The target was a bacterial VOC family protein.

Target sequence: MFDNRKRYLKRGDTMLKSTVPYLFFNGQCKDALAFYSKVLNGEIKDTMTYGEANESVADDPNRIIHAQLEVDGNLFMLSDIPKDDDTMLQDRNVYICFRI

Starting minibinder: MSRRYVLVKSFEMILKLSEDFPLRVEIEILKDEEDPDDIEIIVRIVNLPKIDANQIEAIIKVMKIIQENMDVILGLED

The predicted pose of the binder on its target:
Amino acid sequence: MFDNRKRYLKRGDTMLKSTVPYLFFNGQCKDALAFYSKVLNGEIKDTMTYGEANESVADDPNRIIHAQLEVDGNLFMLSDIPKDDDTMLQDRNVYICFRI
Amino acid sequence: MSRRYVLVKSFEMILKLSEDFPLRVEIEILKDEEDPDDIEIIVRIVNLPKIDANQIEAIIKVMKIIQENMDVILGLED
Repeated sequence: MFDNRKRYLKRGDTMLKSTVPYLFFNGQCKDALAFYSKVLNGEIKDTMTYGEANESVADDPNRIIHAQLEVDGNLFMLSDIPKDDDTMLQDRNVYICFRI
Repeated sequence: MSRRYVLVKSFEMILKLSEDFPLRVEIEILKDEEDPDDIEIIVRIVNLPKIDANQIEAIIKVMKIIQENMDVILGLED
């Protein structure tokens, strides 16, 4: 029987399904991946460019539509916005999505 | 058939990652329209330096602080 206060089987704390940080860049995602791999011993788990995804919206098909980086057991999602637009990211290029 | 997440609450916090490193975050709490136990929390970090070793460390610290205070953020504990 569940106790509705925190779901008894969940030990009474918040039950996280996932926590995913996202980092966005304006064309510097490749440089960021190289930097974090070198400096933090990060592992690049996956990369895909806009060209490889057959997405024609990007100014440069070599921009990264999707990448994964692992640092100390934490998985980060990285990508470039498709067009060179300094107003898109401003000062909010990082968000974290918690799913419960 | 699409899931609809509805914004329930939004607010800002200042997180002190260290004595001299205050960091402003914007938090949105969203719940599935049909399943109130299906919750998404979006935390946006304001003005974090890009392509910097401290950026990754800061993100990890923010994740930990939010996780450790999740029940308070969700309004489940006082």

All structures and binding effects here were computed, not measured, and may be mistaken.

The first mutant combined M63H and D71E in the binder's helix, and predicted affinity fell far below that of the starting design, the initial reference. Met63 had rested against target Thr19, Pro21 and Ile96, whereas histidine met Ile96 and Phe98. Glu71 lost the hydrogen bond Asp71 had made to target Thr14, and binder Ile59 and Val62 left target Ile96. A rigid, polar ring may have suited this largely nonpolar patch poorly, though either swap could have been responsible.

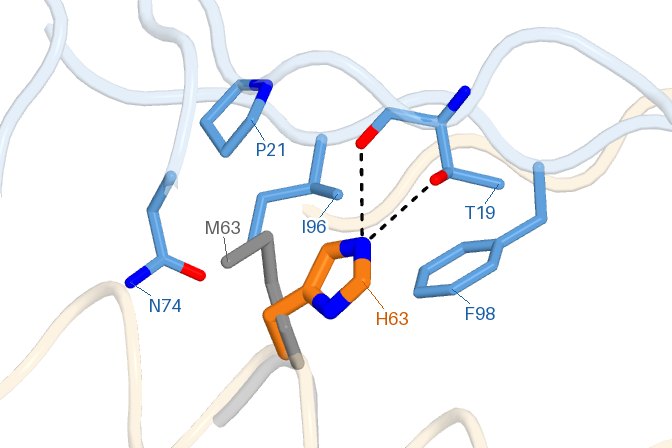
M63H beside target Thr19, Pro21, Ile96 and Phe98, with the old side chain gray, the new one orange and target residues blue. Here and below, any dashes link polar atoms that lie close in one sampled model; a bond that most other predictions lack is treated as absent in the text.

E40D, in the binder strand that paired with the target, left predicted affinity about level. Glu40 had lain against target Cys97 and Arg99; the shorter aspartate made a salt bridge to Arg99 instead, perhaps an even trade.

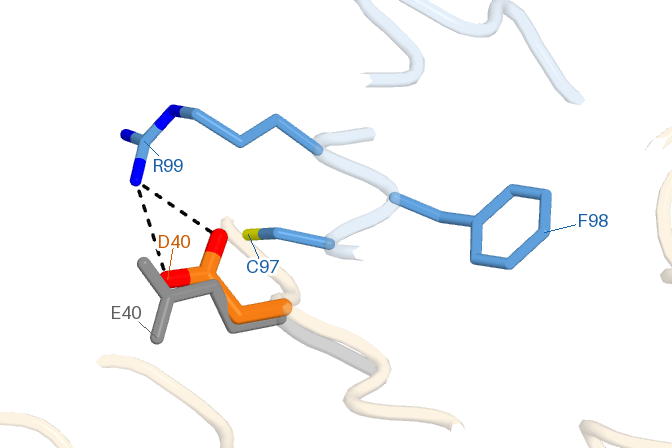
E40D with target Cys97, Phe98 and Arg99.

With E40A and M70T, the binder underperformed the reference in silico. Ala40 gave up the packing against target Cys97 and Arg99. In the helix, Met70 had covered target Phe98 and Ile100, while threonine only grazed Ile100. Both smaller side chains probably buried less surface, and their costs could not be separated.

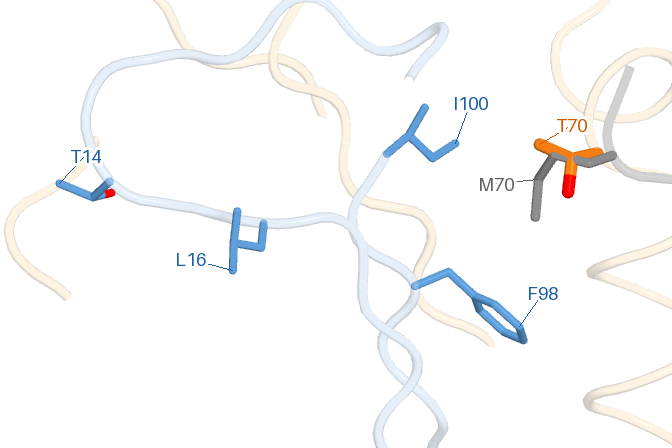
M70T near target Phe98 and Ile100.

Pairing V46A with L48Q made no appreciable difference to predicted affinity. Alanine dropped the contact of strand residue Val46 with target Arg92, while loop position 48 only skimmed the target before and after. The valine contact seemed dispensable.

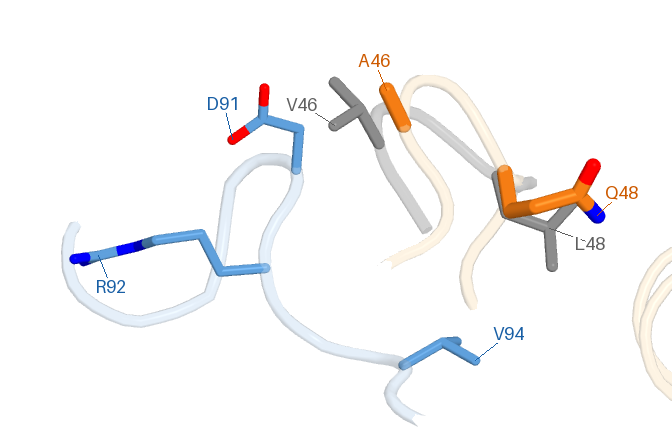
L48Q and V46A beside target Asp91, Arg92 and Val94.

The next mutant carried N47S and Q55P, and its predicted affinity fell. In the loop, serine lost Asn47's backbone hydrogen bond and packing with target Asp91. Early in the helix, proline touched target Tyr36 but could not reproduce Gln55's hydrogen bond to it. Either missing bond might have mattered.

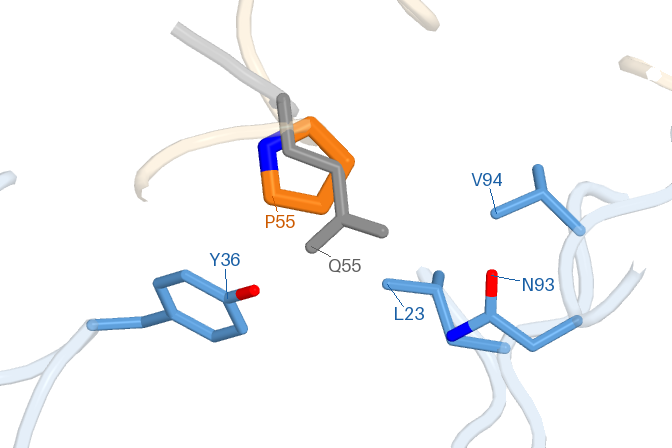
Q55P among target Leu23, Tyr36, Asn93 and Val94.

The strand swap I39L performed much like the reference in silico. Leucine preserved both the backbone hydrogen bond and the packing with target Ile100, suggesting that the side chain's branching mattered little here.

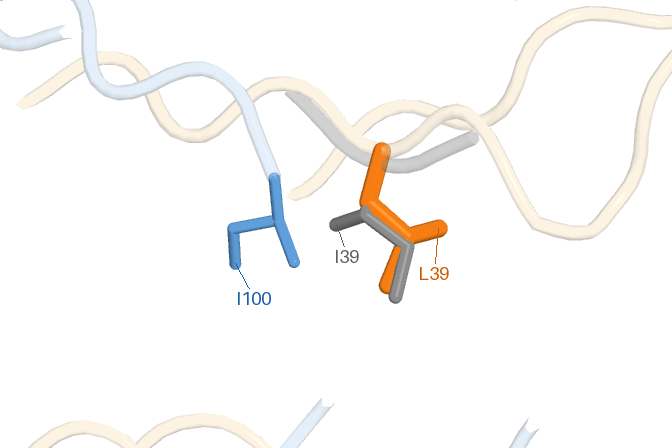
I39L next to target Ile100.

When E26Q accompanied M63H, predicted affinity fell steeply. Neutral Gln26 lost the salt bridge from its strand to target Arg92. His63 hydrogen-bonded to target Thr19 but again lacked methionine's contact with target Pro21. Both histidine mutants had fared very poorly, which cast suspicion on M63H, although it was never tried alone.

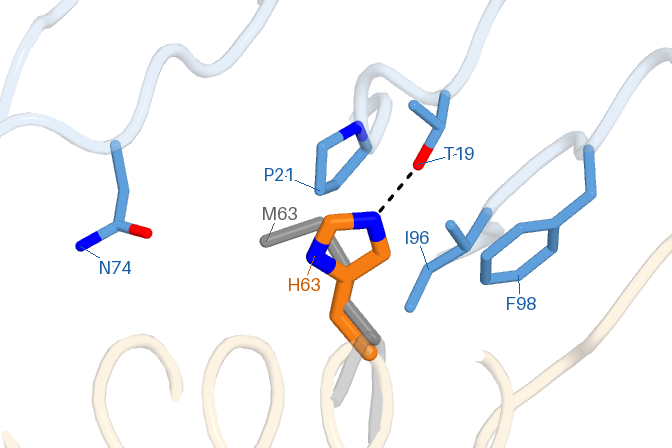
M63H with target Thr19, Pro21, Ile96 and Phe98.

A mutant bearing L48N and Q55F underperformed in silico by a wide margin. Asn48 gained a hydrogen bond to target Asn93, but Phe55 leaned on target Val94 in place of glutamine's bond to Tyr36. Binder Arg44 also came near target Arg92, a like charge. The bulky ring may have disturbed this region, though the loop swap could have contributed.

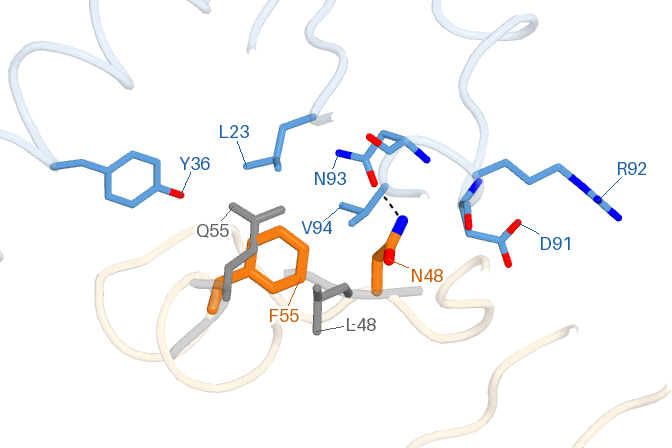
Q55F and L48N near target Tyr36, Asn93 and Val94.

With K31Q and L48R, predicted affinity rose, and this mutant became the reference. Strand position 31 had no lasting target contact in either form, and Arg48 merely brushed target Asp91. Binder Pro49 replaced Lys50 against target Asn93, and binder Asp71 gained contact with target Arg11. A positive charge near Asp91 might have helped, but the contacts neither clearly explained the gain nor assigned it to one swap.

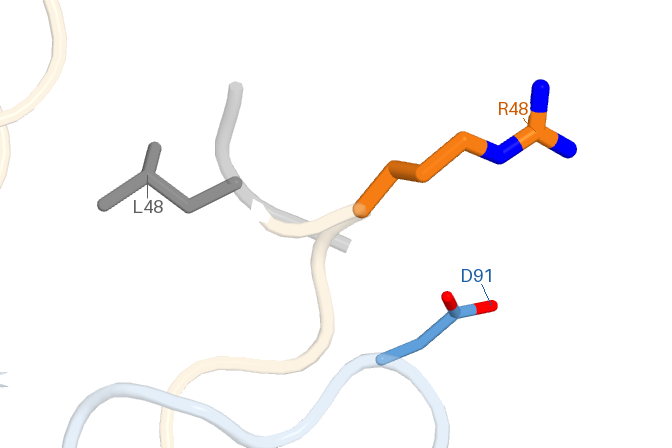
L48R near target Asp91, with the old binder overlaid on the new pose.

Adding D37Y and I56F made predicted affinity fall sharply. Loop residue Asp37 had hardly reached the target in this reference, while tyrosine met target Tyr8. In the helix, Phe56 kept isoleucine's target neighbours: Tyr36, Leu40, Val71 and Phe76. The larger ring may have crowded that pocket, but the contacts showed no clear cause, and D37Y could not be excluded.

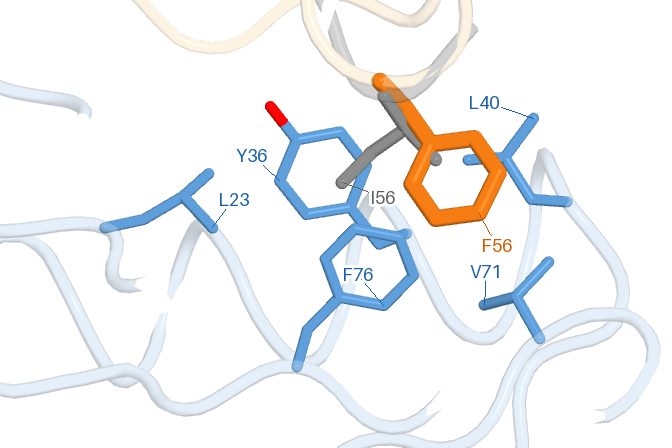
I56F among target Tyr36, Leu40, Val71 and Phe76.

I39L together with L76Y roughly matched the reference in silico. Leu39 retained the backbone bond to target Ile100, though not the packing, and loop residue Tyr76 lay against target Leu9 as leucine had. Binder Asp71 and Glu77 stopped packing against target Arg11 at no evident net cost.

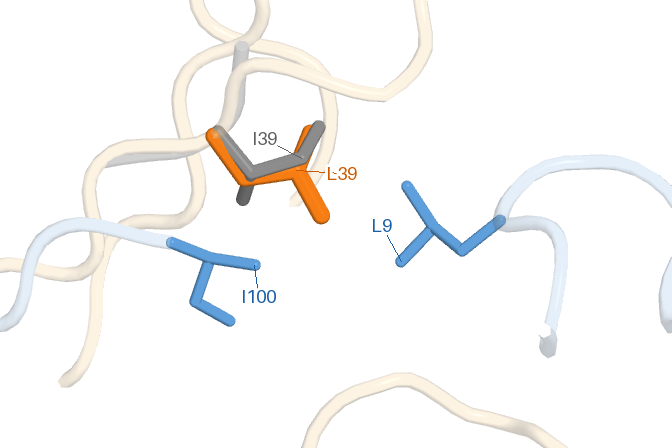
I39L with target Leu9 and Ile100.

The single swap R44A outperformed the reference in silico and was carried forward with K31Q and L48R. Arg44, in the pairing strand, had made only glancing contact with target Val94 and Tyr95; alanine sat against Tyr95. Binder Asn47 added a backbone hydrogen bond to target Arg92, and binder Pro49 reached target Leu89. Removing a long, positive side chain near Arg92 plausibly let the strand and loop settle closer.

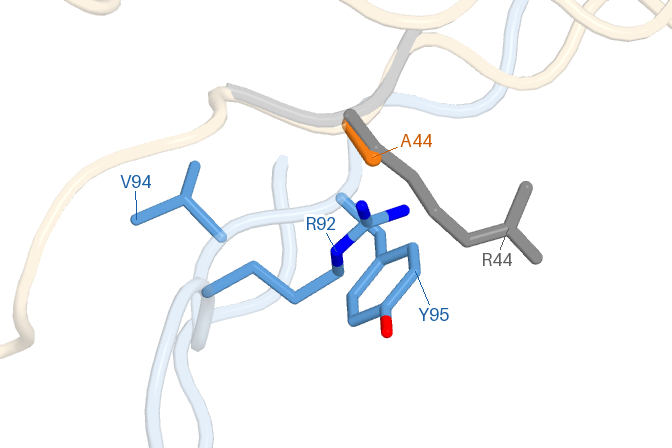
R44A beside target Arg92, Val94 and Tyr95.

After N47E, predicted affinity stayed close to that of the new reference. Glutamate made the same backbone hydrogen bonds to target Asp91 and Arg92 as asparagine, which probably explained why the added charge was tolerated.

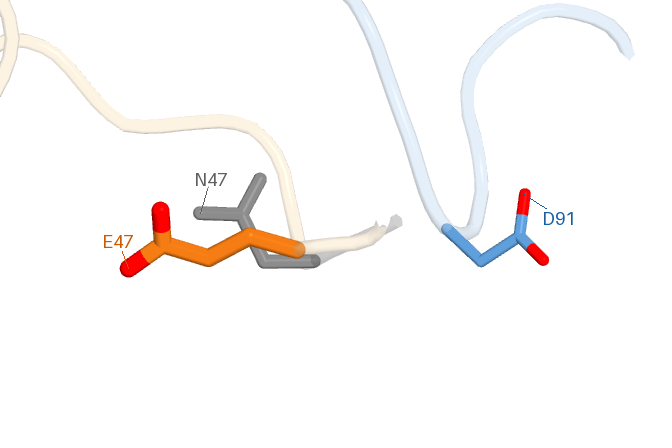
N47E next to target Asp91.

The loop swap I51Y was about neutral in silico. Tyrosine kept isoleucine's contacts with target Phe25, Ala32, Phe35 and Tyr36 and extended to Asp31, while binder Ala53 left target Leu40. The site apparently had room for a ring without rewarding it.

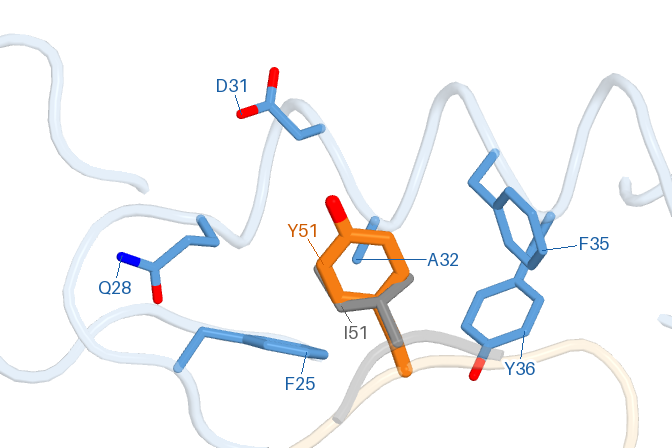
I51Y among target Phe25, Asp31, Ala32, Phe35 and Tyr36.

Combining I39L with D71E left predicted affinity essentially unchanged. Leu39 held on to target Ile100. Glu71 lost Asp71's hydrogen bonds to target Thr14 and to the backbone of Arg11 and Gly12. Those bonds therefore looked expendable, pointing further toward M63H as the liability in the first mutant.

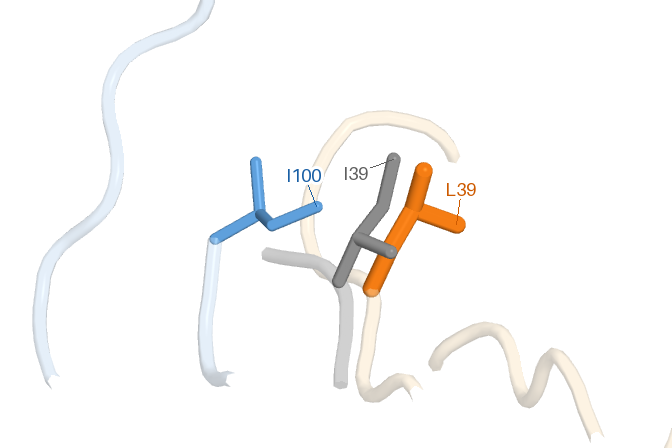
I39L beside target Ile100.

Q55P was then tried alone, and predicted affinity fell a long way. In this reference Gln55 lay against target Val94, whereas proline met Tyr36. The preceding binder loop lost Asn47's bond to target Arg92 and Pro49's contacts with target Leu89 and Asn93. Proline's constrained backbone may have shifted the start of the helix and pulled that loop away.

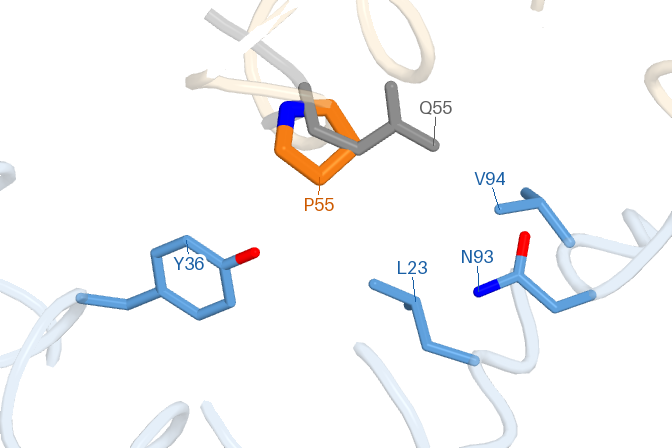
Q55P with target Tyr36, Asn93 and Val94.

The mutant with M1D and N47E ran about even with the reference in silico. The binder's first residue made no stable target contact either way, and Glu47 again preserved the backbone bonds to target Asp91 and Arg92.

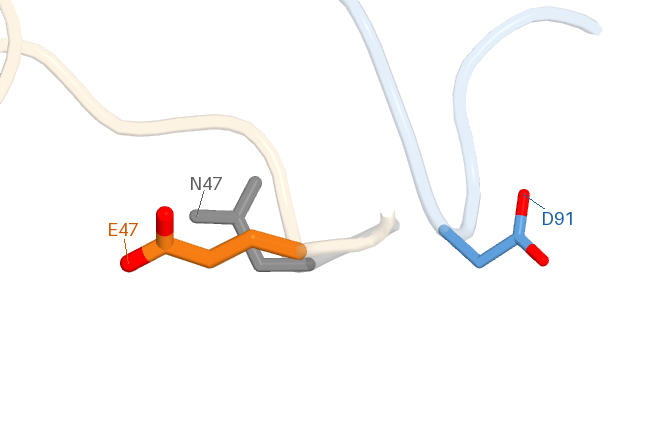
N47E beside target Asp91.

The best design overall carried K31Q, L48R and R44A. It outperformed the start in silico, and its interface was predicted with confidence.

Final sequence: MSRRYVLVKSFEMILKLSEDFPLRVEIEILQDEEDPDDIEIIVAIVNRPKIDANQIEAIIKVMKIIQENMDVILGLED

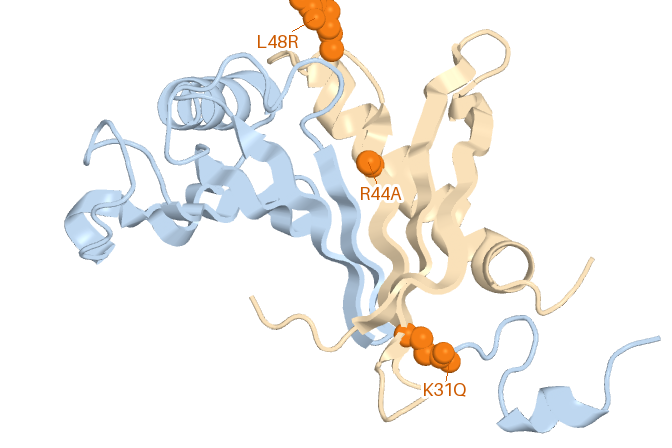
The whole final complex, with the target pale blue, the binder pale orange and side chains that differ from the start as orange spheres.

The predictions favored a binder that paired a strand with the target and laid a nonpolar helix face alongside. Binder Ile39, Ile41, Val43 and Ile45 made backbone bonds to target Ile100, Phe98, Ile96 and Val94, respectively. Asparagine or glutamate at binder position 47 extended that pairing, and leucine served about as well as isoleucine at 39. Small alanine in place of arginine at 44 was the only gain traced to a single swap; Gln31 and Arg48 were supported only as a pair.

On the binder's helix, Ile56, Ile59, Ile60, Val62, Met63, Ile66 and Met70 covered the target's hydrophobic surface, though several were never varied. The predictions favored keeping an aliphatic side chain at 56, flexible methionines at 63 and 70, glutamine at 55, and isoleucine or tyrosine at loop position 51. They argued most directly against proline at 55, followed by histidine at 63. Phenylalanine at 55 or 56 and threonine at 70 were also suspect, on the weaker evidence of paired swaps.